The target is a CBS domain-containing protein from Sulfolobales.

Target sequence: MSFLYHIIGKSIYSLNLYYLFSYTMINMKEEFVKEYMKTRVITVGRNTMLKEVTRIMTDNNVGSVIVVDNGKPIGIITERDVVRAIGKGKSLDTIAEEIMTASLITIKEDSPITGALSLMRTYNIRHLPVIDYDGNLRGIISIRDIARAIDDILEG

Starting binder sequence: MTEREKIAKKAREKLEKALENANSDEAFEAYKEVMRELLLNAPDEDEQFIAFDIMENDLPEVYQEYLEKQ

Folding the sequences together gives this model.
Amino acid sequence: MSFLYHIIGKSIYSLNLYYLFSYTMINMKEEFVKEYMKTRVITVGRNTMLKEVTRIMTDNNVGSVIVVDNGKPIGIITERDVVRAIGKGKSLDTIAEEIMTASLITIKEDSPITGALSLMRTYNIRHLPVIDYDGNLRGIISIRDIARAIDDILEG
Amino acid sequence: MTEREKIAKKAREKLEKALENANSDEAFEAYKEVMRELLLNAPDEDEQFIAFDIMENDLPEVYQEYLEKQ
């Protein structure tokens, strides 16, 4: 590759790669979590027993619930967490706080969806509880919701 | 071959074929369409997660190769 072609070719590649990625990311940055989140979040209290957690999950046809205390999300319980708890011999009287994933990664409702995707990839998770500035639970956003946002952008 | 590798190979091959005789506008539309298909045809959230990774790390390489041929 000649010196001139290398400089021009590299610049062309950088601009086009930047354009394709930036077009998608720029449009995603103007789409906010609150626009795509689900606002009906199925929750349980910290002292809700596992038996009741599973009944709530079944009755509401959900694969996870957010554990709340005084309106604030403190953890998440997924179907995988339930299976793990039973597999380890936990009784149905075990409380939500004891089986939940407590290192909860959250996002603000006025954050761009690119921020949600970044957190999901960084922490290898598929769902984020959405909070307001006071830390109160406002909704939940999933990677499927982000995919829907991308589809909306790419159609336009 | 891992699931990620299988999905990536299929997506790369589809984009490569769509780019074979594409002009710049056609190439951009082909890229967008492959991204949409990768995300929307993912059967579950784990595959959607993989799809986002492929969009960011694999598909740009294919497009770069197309640009080298222009």
């Amino acid at each position: 590759m000649s010196f001139l072609y290398h400089i021009i070719g590299k610049s062309i590649y950088s601009l086009n790669l930047y354009y394709l990625f930036s077009y998608t990311m720029i449009n995603m940055k103007e789409e906010f979590v609150k626009e795509y989140m689900k606002t009906r979040v199925i929750t349980v209290g910290r002292n809700t027993m596992l038996k009741e957690v599973t009944r709530i999950m079944t009755d509401n046809n959900v694969g996870s619930v957010i554990v709340v205390d005084n309106g604030k999300p403190i953890g998440i319980i997924t179907e995988r967490d339930v299976v793990r708890a039973i597999g380890k011999g936990k009784s149905l009287d075990t409380i939500a706080e004891e089986i939940m994933t407590a290192s909860l990664i959250t996002i603000k409702e006025d954050s761009p969806i690119t921020g949600a995707l970044s957190l999901m990839r960084t922490y290898n998770i598929r769902h984020l509880p959405v909070i307001d500035y006071d830390g109160n639970l406002r909704g939940i956003i999933s990677i499927r919701d982000i995919a829907r946002a991308i589809d909306d952008i790419l159609e336009g | 071959m891992t699931e990620r590798e299988k999905i990536a190979k299929k997506a790369r091959e589809k984009l490569e074929k769509a780019l074979e005789n594409a002009n710049s506008d056609e190439a951009f539309e082909a890229y967008k369409e492959v991204m949409r298909e990768l995300l929307l045809n993912a059967p579950d959230e784990d595959e959607q997660f993989i799809a986002f990774d492929i969009m960011e790390n694999d598909l740009p390489e294919v497009y770069q190769e197309y640009l080298e041929k222009q």

All structures and effects on binding described here are computed predictions, not measured results.

## Design 1

With F52L+E56S applied, predicted binding was maintained. On binder helix 3, F52 had lain against target L117, I143, I146, A147 and I150; the smaller leucine reached only L117 and I150. Serine gave up E56's salt bridge to target R121 and only grazed F21. The contacts do not explain why these losses were tolerated, and the starting binder remained the reference.

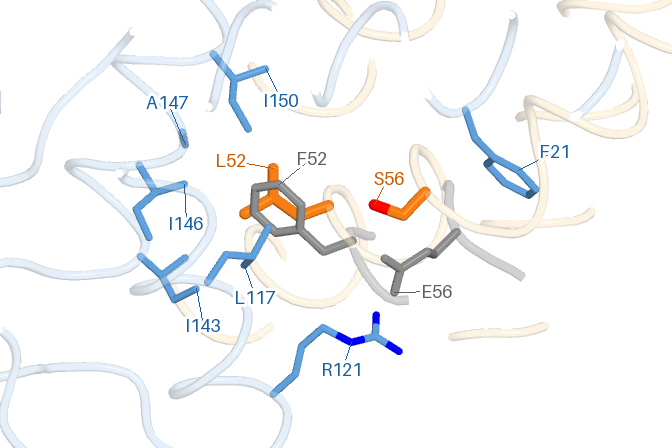
F52L+E56S near target F21, L117, R121 and I150, with old side chains gray, new ones orange and target residues blue. The close-ups each come from a single predicted structure, whose polar contacts are dashed; the discussion ignores those that don't recur across predictions.

## Design 2

With Y63I+E68K, the binder's modelled hold was essentially unchanged. Further along helix 3, position 63 traded target L20 for F21, while K68 lost the glutamate's contact with target Y13. Binder L67 picked up target L17, so hydrophobic gains may have offset the losses. Neither edit was kept.

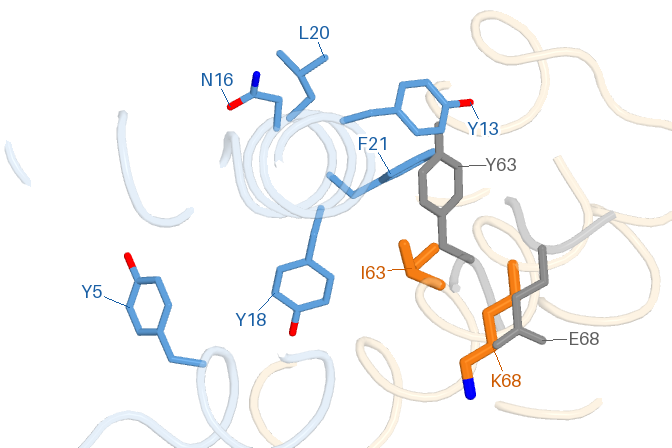
Y63I+E68K near target Y13, L20 and F21.

## Design 3

With R36K+Y63A in place, the binder appeared to match the reference in predicted binding. On helix 2, R36 had formed salt bridges to target D151 and E155; lysine preserved the charge and the E155 bridge. The binder shifted, and A63 met target F21 instead of L20. Tyrosine at 63 again seemed dispensable, but the reference stayed.

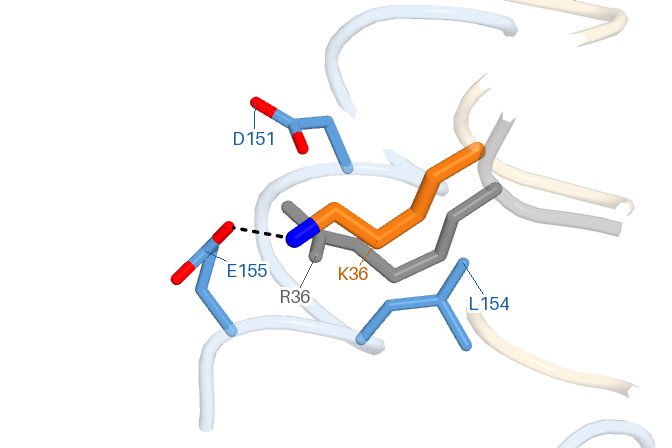
R36K beside target D151, L154 and E155.

## Design 4

With D44E+E56R applied, predicted binding was sharply reduced. Binder D44, in a loop, had only brushed target R144, whereas E56 had paired with target R121. The variant could not be placed reliably. Since serine had been tolerated at 56, repulsion between two arginines is a likelier cause than the missing bridge, though D44E may have contributed.

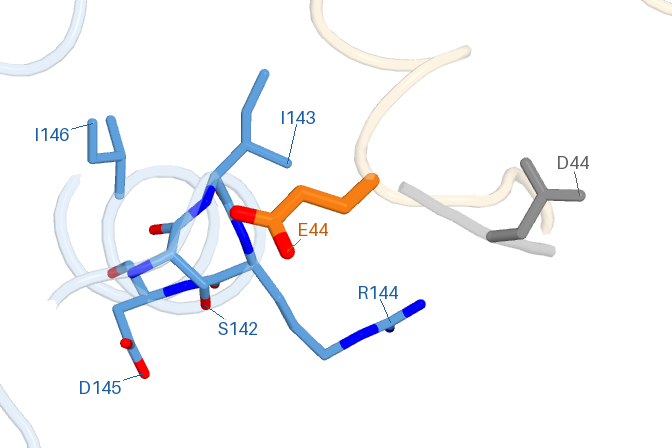
D44E laid onto the earlier design's pose, near target I143, R144 and D145.

## Design 5

With Y31L+D46A, the computed hold on the target loosened. Y31 on binder helix 2 had rested against target L20, and D46 on helix 3 had formed a salt bridge with target R126. No dependable binding position emerged; removing either the ring or the charge could have been responsible.

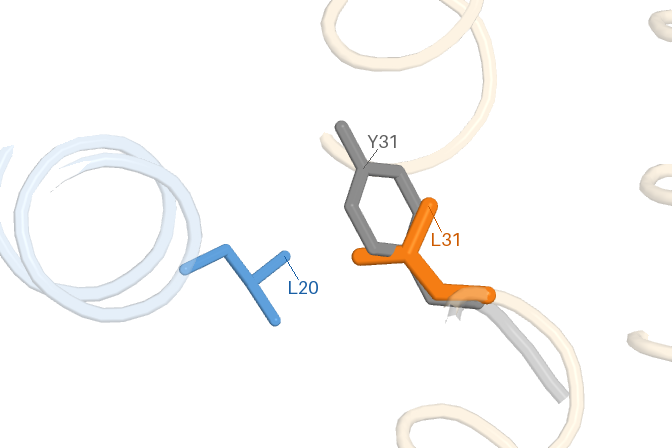
Y31L laid onto the earlier design's pose, beside target L20.

## Design 6

With Y31V+R36K in place, the binder was predicted to underperform the reference. Its placement was uncertain. R36K had been tolerated in design 3, so suspicion fell on binder position 31. Like leucine, valine may have been too small to replace the tyrosine against target L20 or to support the binder's own fold.

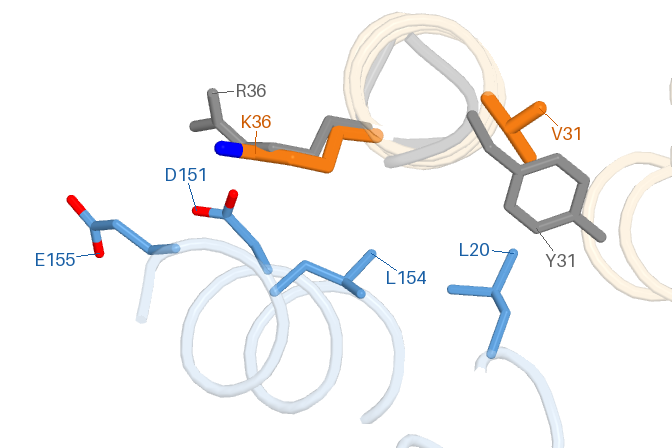
Y31V+R36K near target L20, D151, L154 and E155.

## Design 7

With E45D+Q64Y applied, predicted binding was enhanced. At the start of binder helix 3, aspartate stayed against target R126 and I143, lost the hydrogen bond to H127 and gained R144. A short acid plausibly suited this arginine-flanked site. Y64 met target Y13 as glutamine had, now with an aromatic ring, and binder Q48 gained target A147. Either edit could have helped, and both entered the reference.

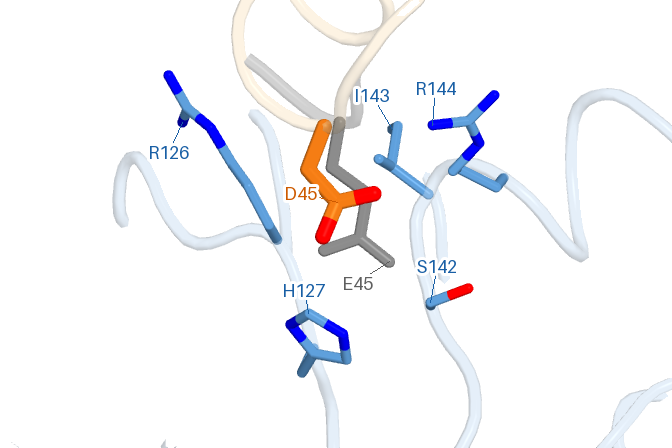
E45D among target R126, H127, I143 and R144.

## Design 8

With M35R+D53N, the modelled hold loosened greatly. M35 on binder helix 2 had touched target L154, and D53 on helix 3 had paired with target R121. No convincing complex was obtained. One edit put a charge against a hydrophobic surface and the other neutralized a salt-bridge partner, so either could have done the damage.

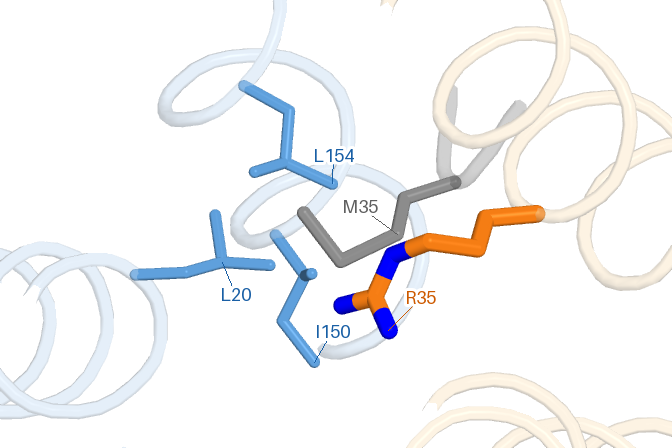
M35R near target L20, I150 and L154.

## Design 9

With P43K+F49M in place, the binder was expected to outbind the reference. On helix 3, F49 had touched target R121, N124 and R126. As the binder shifted, methionine kept both arginines and exchanged N124 for M120 and I143, perhaps because a flexible chain fitted this hydrophobic patch better. In the binder's loop, K43 only skimmed target R144, where proline had made a backbone hydrogen bond. Both edits were carried forward.

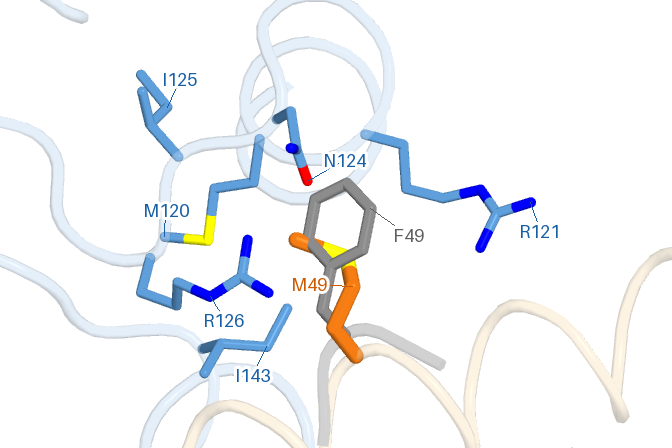
F49M among target M120, R121, N124, R126 and I143.

## Design 10

With D45M+Q48W applied, predicted binding fell steeply. Binder D45 had sat against target R126 and I143, and Q48 against I143, R144 and A147. The variant had no trustworthy placement. Removing an acid near the arginines and forcing a bulky indole into the neighbouring turn were both plausible causes.

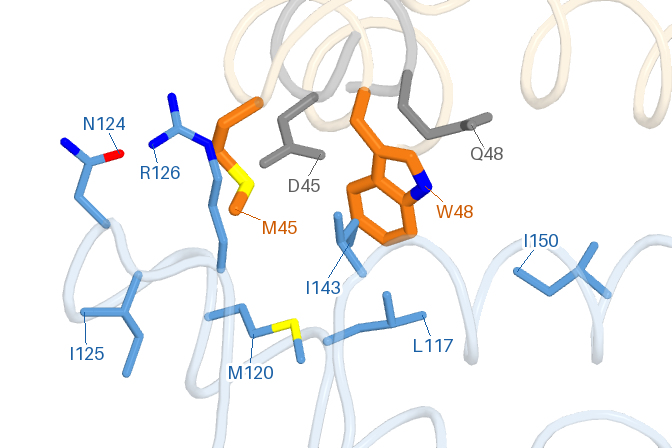
D45M+Q48W near target M120, R126 and I143.

## Design 11

With F52D+P60A, the computed hold became far looser. Binder F52 had covered the hydrophobic patch running from target L117 to I150, and P60 had touched target Y13. The new position could not be established. Burying a carboxylate in that patch would be costly, which made F52D the likelier culprit.

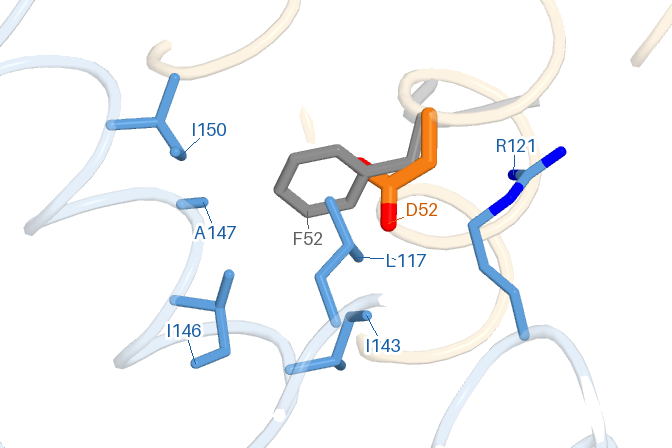
F52D laid onto the earlier design's pose, among target L117, I143, I146, A147 and I150.

## Design 12

With L39F+L67D in place, the binder was predicted to fall far short of the reference. On helix 2, F39 added target A147 to leucine's contact with I150. Binder position 67, previously without a steady partner, now hydrogen-bonded to target S14 and N16. However, the binder moved, losing the salt bridge from its D53 to target R121 and the contacts of its L40 and Q48 with D151 and A147. The new interactions, including a bridge from binder D45 to target R144, apparently did not compensate.

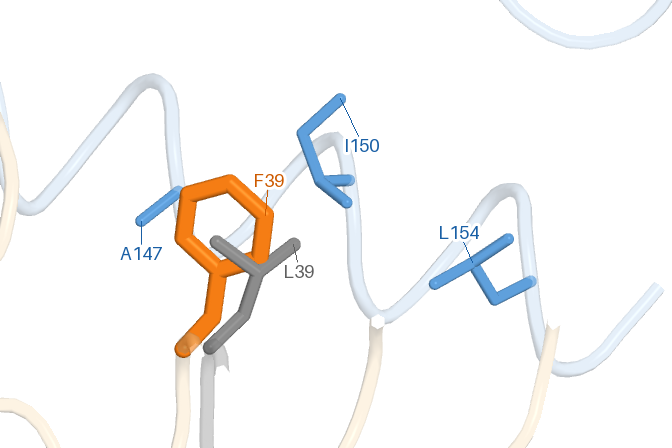
L39F beside target A147, I150 and L154.

## Design 13

With F52Y+D58N applied, predicted binding was reduced. Binder position 58 had no lasting target contact either way. Y52 kept phenylalanine's hydrophobic partners and hydrogen-bonded to the target backbone at I143 and A147, but the backbone bond from position 52 to target R121 disappeared, as did binder Q48's contact with A147. With leucine tolerated and aspartate apparently not, the site seemed to prefer a wholly nonpolar side chain.

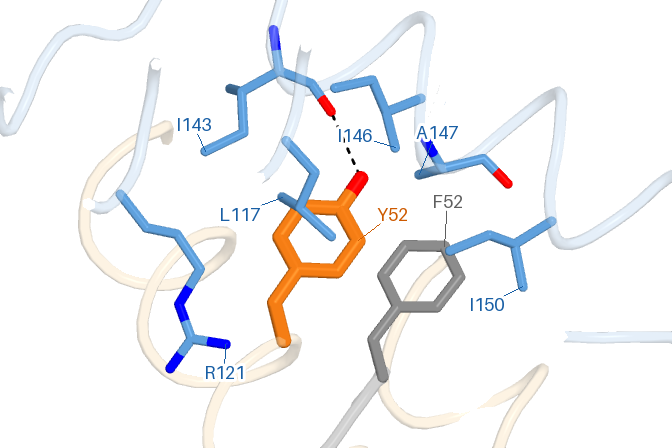
F52Y among target L117, R121, I143, I146, A147 and I150.

## Design 14

With A18L+E56M, the modelled hold tightened. Position 18, on binder helix 1, stayed clear of the target. Methionine at 56 surrendered the salt bridge to target R121 and barely reached Y13, while binder D45 gained a bridge to target R144. The contacts do not clearly account for the improvement, although leucine may have stabilized the binder's helix. Both edits joined the reference.

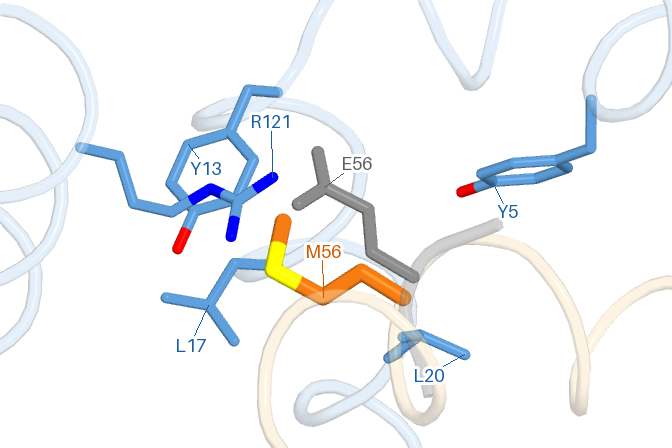
E56M near target Y13, L17, L20 and R121.

## Design 15

With L40I+M49G in place, the binder was expected to underperform the reference by a wide margin. L40 on helix 2 had touched target D151, and M49 had spanned target M120, R121, R126 and I143. No reliable arrangement was found. Glycine would empty that site and weaken helix 3, probably a greater disturbance than swapping leucine for its isomer.

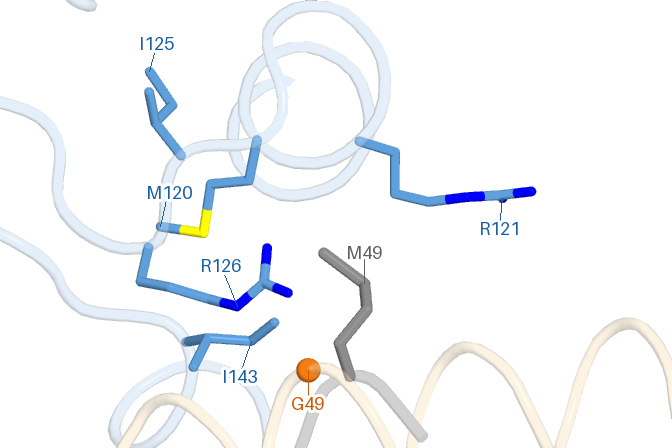
M49G near target M120, R121, R126 and I143.

## Design 16

With Q48T+P60T applied, predicted binding was enhanced. Binder T48 kept target I143 and R144, let go of A147 and added a hydrogen bond to R144. T60 reached target L17, where proline had by then had no steady contact, and removing proline may also have eased helix 3. The binder shifted: its F28 gained target M28 and its M35 gained F21, while its Y31 left L20. Both edits were kept, their contributions unseparated.

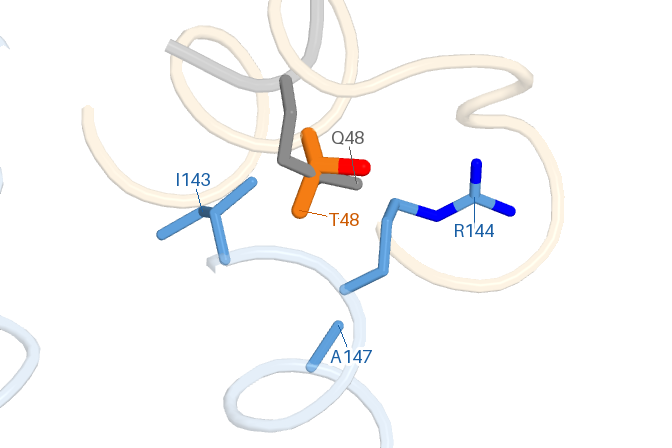
Q48T beside target I143, R144 and A147.

## The final binder

Design 16 was the best overall, with a confidently modelled interface and far better predicted binding than the start. It carried A18L+P43K+E45D+Q48T+F49M+E56M+P60T+Q64Y.

Final sequence: MTEREKIAKKAREKLEKLLENANSDEAFEAYKEVMRELLLNAKDDDETMIAFDIMMNDLTEVYYEYLEKQ

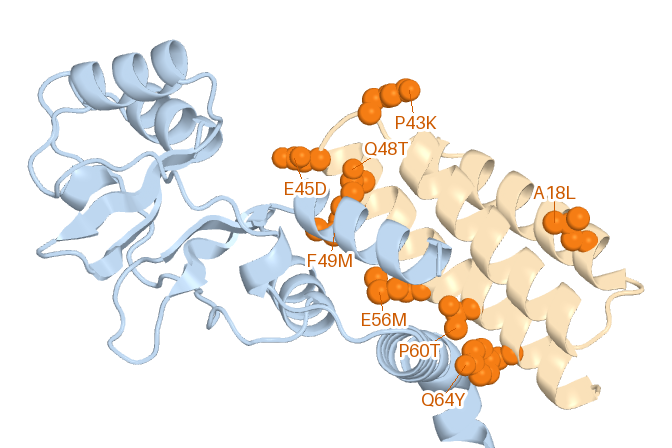
The whole final complex, with the target pale blue, the binder pale orange and side chains differing from the start as orange spheres.

## What the target wants

The predictions favored a nonpolar centre on binder helix 3, with F52 against target L117, I143, I146, A147 and I150, and M49 against M120 and I143. M56 finally lay against target Y18, F21, L117 and R121, and helix 2 extended the hydrophobic surface through F28, M35 and L39. Further along helix 3, T60 met target L17, while Y64 touched L20 and hydrogen-bonded to T24.

Around this centre, they favored acids at binder 45, 46 and 53 near target R126 and R121, a small polar residue at 48 for R144, and a basic residue at 36 for the acidic D151 and E155. Positions 63 and 68 appeared permissive.

Because edits came in pairs, the cautions are inferences. The predictions argued against polar groups at binder 52, glycine at 49, bulk at 48, positive charge at 35 or 56, smaller side chains at 31, and loss of the acids facing the target's arginines.